Interviewer: The target is a winged helix-turn-helix domain-containing protein from an unclassified Sulfuricurvum.

Target sequence: MTPTTKRTGMVQTVLEWLKSGREITALEAARMWDELNLRNKISILRADGWPIHSREEKHNGKVFKVYFLDGCKNA

Starting nanobody, numbered sequentially along the chain: QVQLVESGGGLAQAGGSLRLSCAASGRTSSITSYAWFRQPPGKEREFVAAGIIKYNVTYYADSVKGRFTISRDNAKNTVYLQMNSLKPEDTAVYYCAALALSTGNSGGRWDYWGQGTQVTVSS

This is the structural model for those sequences.
């Protein structure tokens, strides 16, 4: 396993959010944390073994991904 | 390839205990996390518990929190589910699942599943 990089802080922020049973979208990450590449953070977490799933929601013809940790809703 | 085989299921009384085992074989070094799921009669499969190997972290569905414990024997590639204070609602086929190391767009989905072991809890 390689050492962590600068991304450890934001990756950990996303993880803690999801571990609390909350969901996250790219728009929310941008608004709350100025994070413009949520997918990269999710990919890092998935590679570390976190079972982060996604679902699609559709609003006004646009499709958004909503990420969540499997089994950790409301937990 | 990874194969998962569950064992330890059976009949229990309400308030009793069972311990399930999940033995992993094959290319087990690629496994990053384990989980238990269950499928109650006539219902969809539901999450029970998971363990993340890298961080030695576990978490549980609310319905089993405090009663069930997932654990892993590092040397044996075996995962356990200790089920205490069993309730009739715990009756289900229990499945072991494993997540293997993946890149990018895997979707975080569980890659390998066992055949299941029946747990029946009578009142």

Designer: All structures and binding changes here are computed predictions, not experimental observations.

Interviewer: The first variant is I52->M, in the binder's CDR2. What happens?

Designer: I52 rests against the target's G49 and W50. With methionine, the design ranks far worse, and no reliable binding pose emerges. The compact, branched isoleucine may fit this loop in a way a longer, more flexible chain cannot.

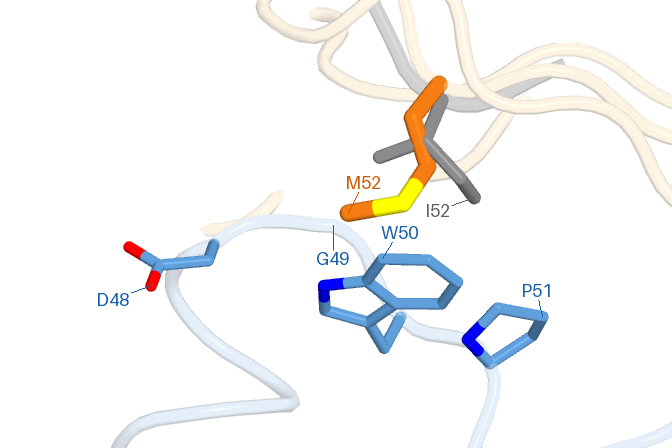
I52->M laid onto the earlier pose near target G49 and W50, with the old side chain gray, the new one orange and target residues blue. In every panel, a dashed line is a polar contact in that particular model; the discussion ignores those that don't recur across predictions.

Interviewer: What about K54->R in CDR2 with N105->S in CDR3?

Designer: K54 forms a salt bridge with target D48, while N105 has no lasting contact. Predicted affinity falls sharply, and the binder's placement becomes uncertain. Arginine keeps the positive charge, so charge alone seems insufficient, but either mutation could be responsible.

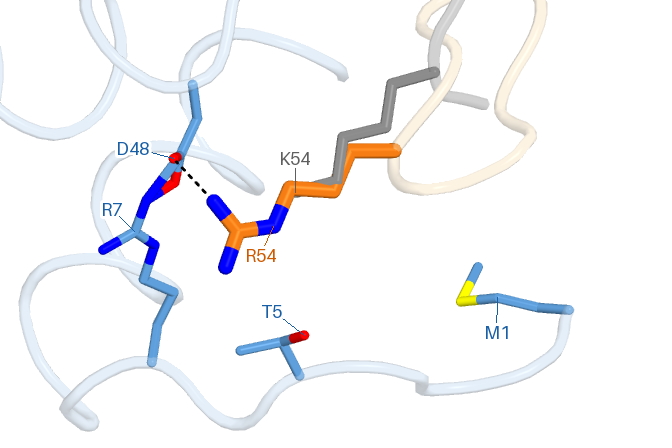
K54->R with target M1, T5, R7 and D48.

Interviewer: Next come Y55->I and Y59->F, both in CDR2.

Designer: Y55 lies against target D48 and W50 and hydrogen-bonds to D48. Y59 covers target L69, G71 and C72 and hydrogen-bonds to the D70 backbone. This variant is a much poorer predicted binder, without a dependable pose. Both hydroxyls are gone, which may matter, though their effects cannot be separated.

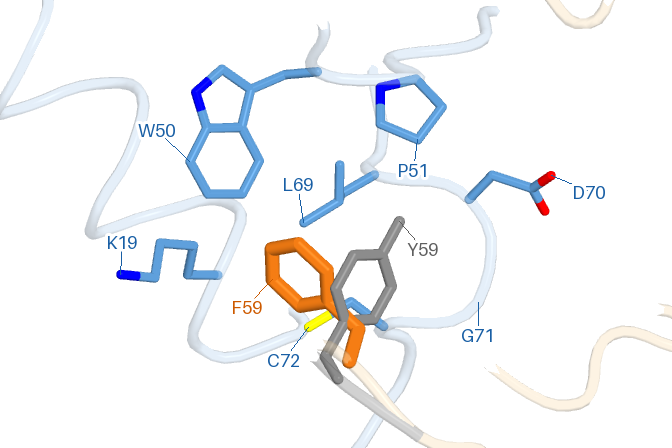
Y59->F overlaid on the earlier pose, near target L69, D70, G71 and C72.

Interviewer: And Y55->F with Y59->K?

Designer: These replace the same tyrosines, at target D48 and the L69 to C72 stretch. The pair comes out far behind in the prediction, again with no settled pose. Keeping a ring at binder position 55 is not enough when lysine occupies 59.

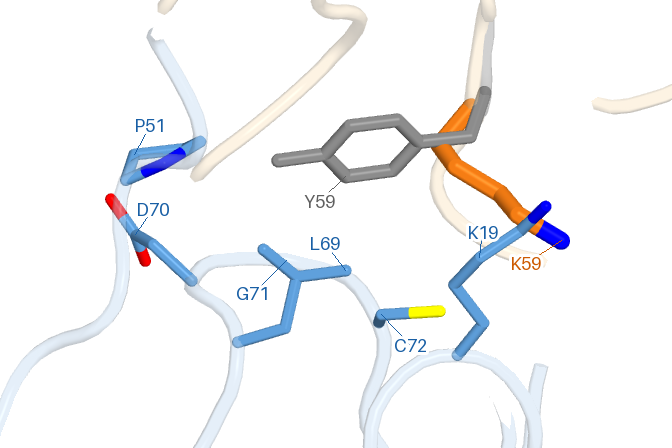
Y59->K overlaid on the earlier pose, near target L69 through C72.

Interviewer: How does Y59->V do alone?

Designer: It removes the ring over target L69, G71 and C72, and the bond to D70. It ranks far worse and yields no trustworthy pose. Valine is probably too short to cover that stretch, and its side chain cannot hydrogen-bond.

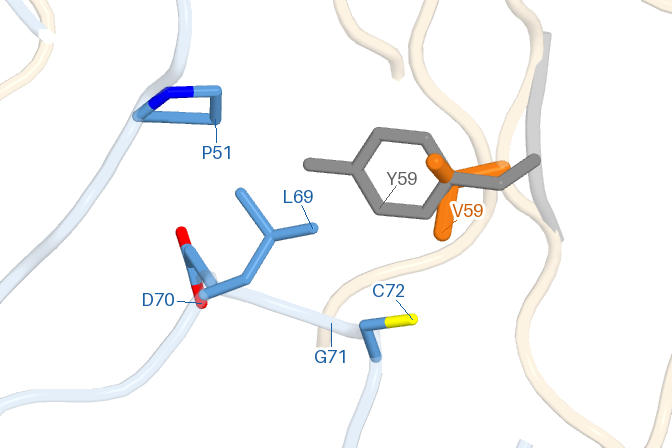
Y59->V superimposed on the earlier pose, beside target P51 and L69 through C72.

Interviewer: And Y59->R?

Designer: The same tyrosine contacts are at stake, and the mutation is predicted to impair binding severely. No convincing pose forms. Arginine has length and hydrogen-bond donors, so I infer that the site prefers tyrosine's flat ring and precisely placed hydroxyl. The starting sequence remains the working design.

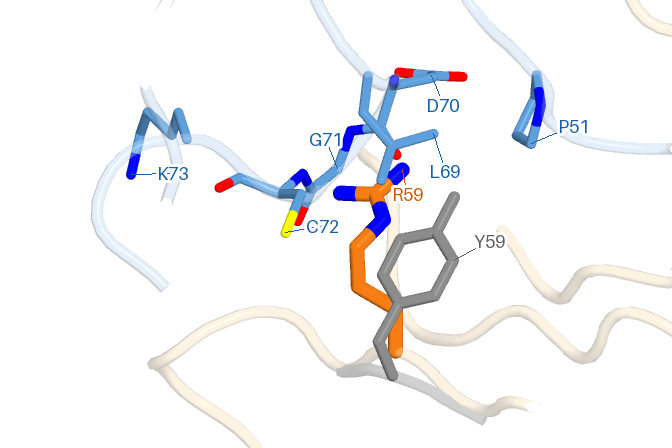
Y59->R superimposed on the earlier pose, beside target L69 through K73.

Interviewer: What of T32->V in CDR1 with S106->T in CDR3?

Designer: T32 only grazes target A47 and G49, and S106 has no consistent partner. This variant ranks far better and becomes the working design. V32 now sits against target G49, T106 makes a backbone hydrogen bond to target R46, and binder R109 gains a bond to the target's S54 backbone. Valine may suit the exposed glycine surface, while threonine may steady CDR3, but neither can take the credit alone.

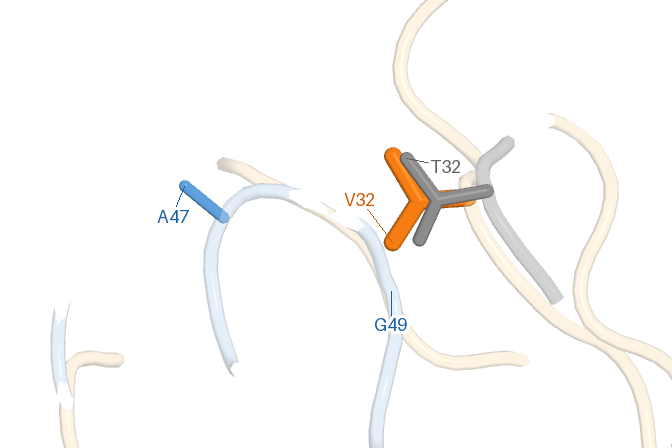
T32->V with target A47 and G49.

Interviewer: From there, what does L101->I do in CDR3?

Designer: L101 leans on target A47. Predicted affinity drops steeply with the isomer. I101 hardly reaches A47, binder T106 loses its bond to target R46, and binder R109 lets go of target H53 and S54. Branching closer to the backbone probably shifts the loop, spreading the damage.

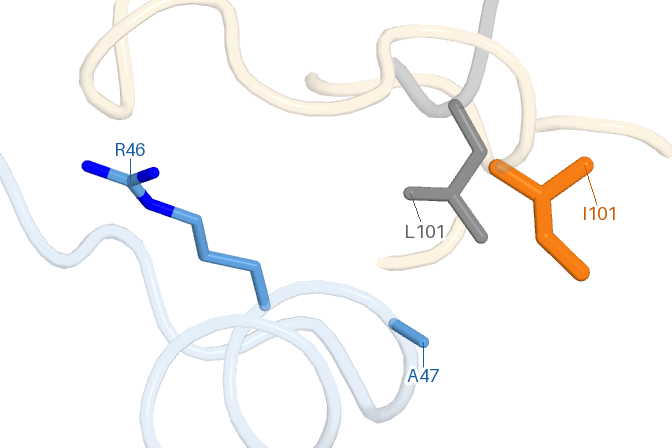
L101->I with target R46 and A47.

Interviewer: And G107->D, in the same loop?

Designer: G107 just brushes target R46, I52 and H53. Aspartate makes a better predicted binder and joins the working design. D107 hydrogen-bonds through its backbone to R46. Replacing glycine may stiffen the loop, and a negative charge near arginine could help, although no salt bridge appears.

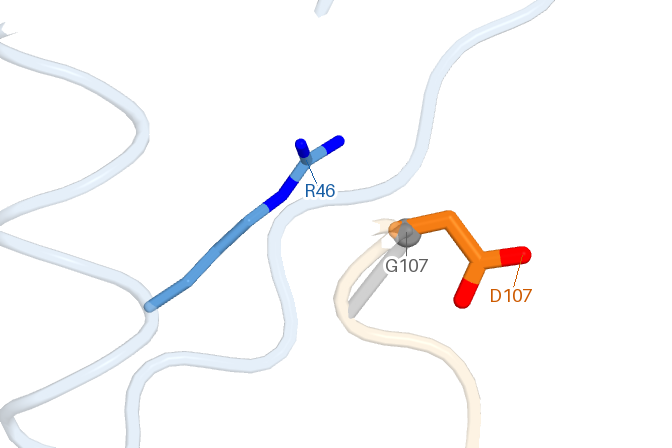
G107->D with target R46.

Interviewer: Back in CDR2, how do K54->H and V57->F fare together?

Designer: K54 has its salt bridge to target D48, and V57 touches target W50. The pair comes out ahead in the prediction, and both are carried forward. H54 gives up the bridge and makes a backbone-to-backbone hydrogen bond with target T5. F57 reaches target K19 as well as W50, and binder Y55 adds contact with target T5 and L15. The broader contact plausibly outweighs the lost charge pair.

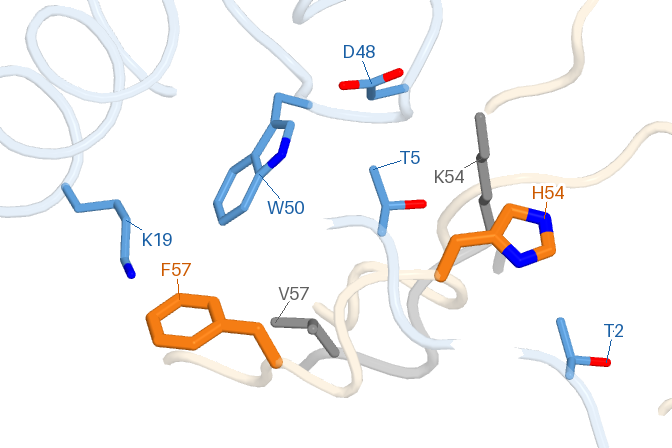
K54->H and V57->F with target T2, T5, K19, D48 and W50.

Interviewer: What about Y55->G with W110->R in CDR3?

Designer: Y55 now touches target T5, L15, D48 and W50 and still bonds to D48. W110 lies on target P51 and hydrogen-bonds to D70. The variant ranks far worse. R110 keeps the P51 contact and forms a salt bridge with D70, and binder I52 and L99 also meet P51, but G55 scarcely touches W50. Binder S33 and H54 lose their bonds to target G49 and T5, and Y59 leaves target G71. I suspect the missing tyrosine, though arginine may contribute.

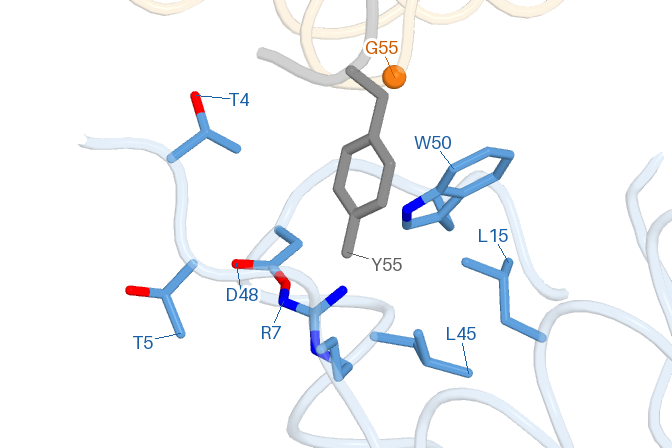
Y55->G with target T5, L15, D48 and W50.

Interviewer: And V32->L in CDR1?

Designer: V32 sits against target G49. With leucine, predicted affinity is essentially unchanged, so valine stays. L32 adds target D48 and binder L99 gains target P51, while binder I52 loses target G49 and L101 loses target A47. These shifts may simply cancel.

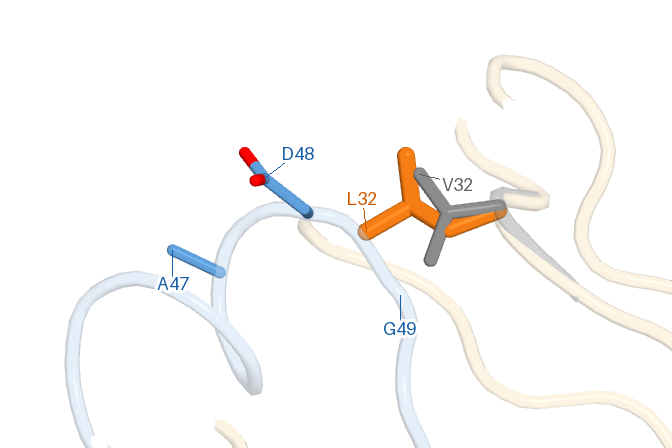
V32->L with target A47, D48 and G49.

Interviewer: Suppose V32->L is combined with F57->V?

Designer: That also removes the ring against target K19 and W50. The variant ranks about level with the working design, which is kept. L32 touches target G49, V57 retains only W50, and binder L99 picks up target P51. Since leucine alone is neutral, F57 seems to add little, which hints that K54->H drives the earlier gain.

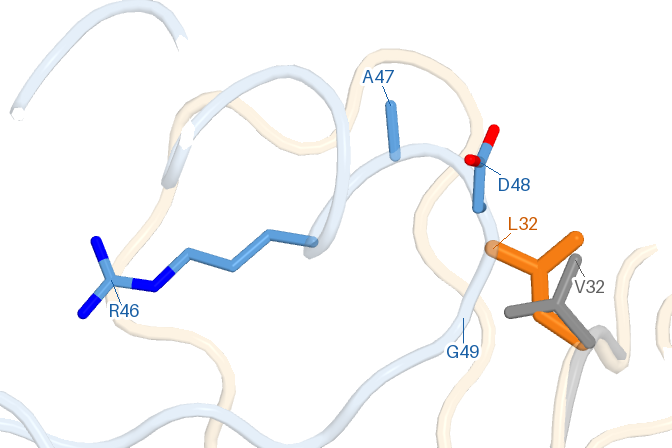
V32->L with target R46, A47, D48 and G49.

Interviewer: What does L99->W do in CDR3?

Designer: L99 contacts target G49 in the working design. Tryptophan is predicted to impair binding greatly. It reaches target R46, W50 and P51, but binder D107 loses its bond to R46, and R109 detaches from target H53 and S54. The bulky ring probably pushes the rest of CDR3 out of place.

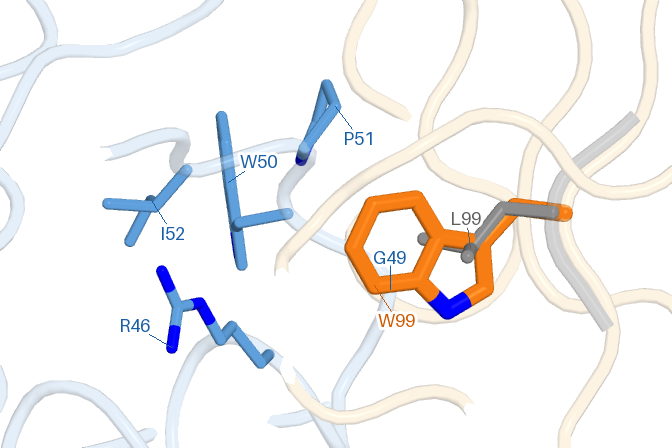
L99->W with target R46, G49, W50, P51 and I52.

Interviewer: And Y59->R together with L101->I?

Designer: Y59 still covers target L69 to C72, and L101 touches target A47. The combination falls far behind in the prediction, with no credible pose. Each mutation ranks far worse alone in an earlier design, and the later gains apparently cannot offset them together.

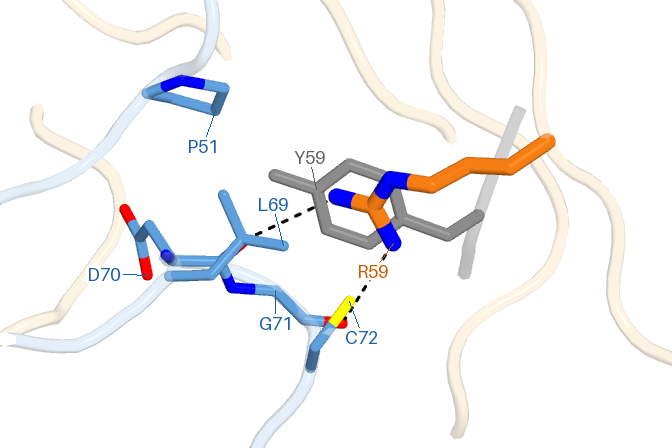
Y59->R with target P51, L69, D70, G71 and C72.

Interviewer: What about Y55->G by itself?

Designer: It removes the side chain that meets target T5, L15, D48 and W50. The result is a far poorer predicted binder whose position is unresolved. The tyrosine therefore looks like an anchor, and losing it could explain the earlier drop without blaming W110->R.

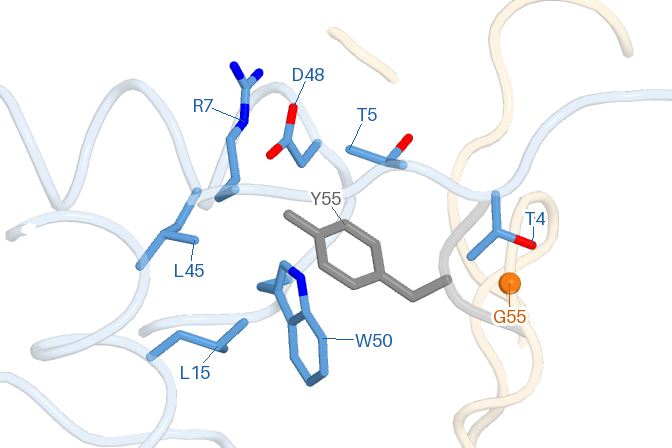
Y55->G placed on the earlier pose, near target T5, L15, D48 and W50.

Interviewer: Which design is best overall?

Designer: The working design, carrying T32->V, K54->H, V57->F, S106->T and G107->D. It ranks far better than the start, and its interface is predicted with confidence.

Its sequence: QVQLVESGGGLAQAGGSLRLSCAASGRTSSIVSYAWFRQPPGKEREFVAAGIIHYNFTYYADSVKGRFTISRDNAKNTVYLQMNSLKPEDTAVYYCAALALSTGNTDGRWDYWGQGTQVTVSS

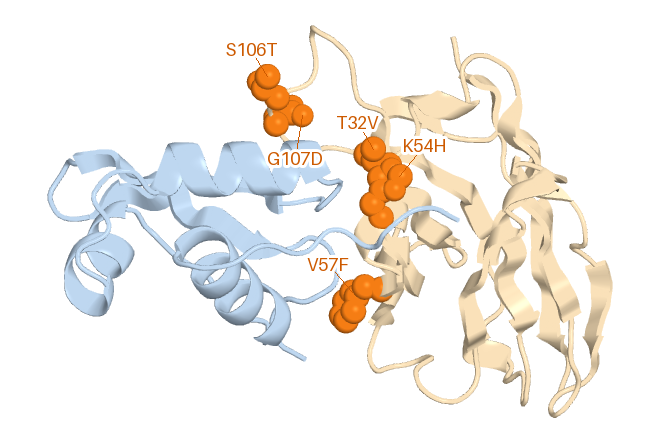
The final complex, with the target pale blue, the binder pale orange and the changed side chains as orange spheres.

Interviewer: So what does this target want from a binder?

Designer: The predictions favor a close fit around target R46 to S54, flanked by contacts near T5 and along L69 to C72. In the binder, they favor tyrosines at 55 and 59, each supplying a ring and a hydrogen bond, and isoleucine at 52 against target G49 and W50. Binder position 32 accepts valine or leucine, 57 accepts valine or phenylalanine, and histidine suits 54 despite the lost salt bridge.

In CDR3, they favor leucines at 99 and 101, with T106 through R109 hydrogen-bonding to target R46, H53 and S54, largely through backbone atoms. Binder S33, framework F47 and W110 also contact the target, but none is varied alone.

The changes to avoid are replacing either tyrosine, methionine at 52, a bulky ring at 99 and isoleucine at 101. Here, a new contact is a poor trade in the predictions when it comes with the loss of CDR3's hydrogen bonds.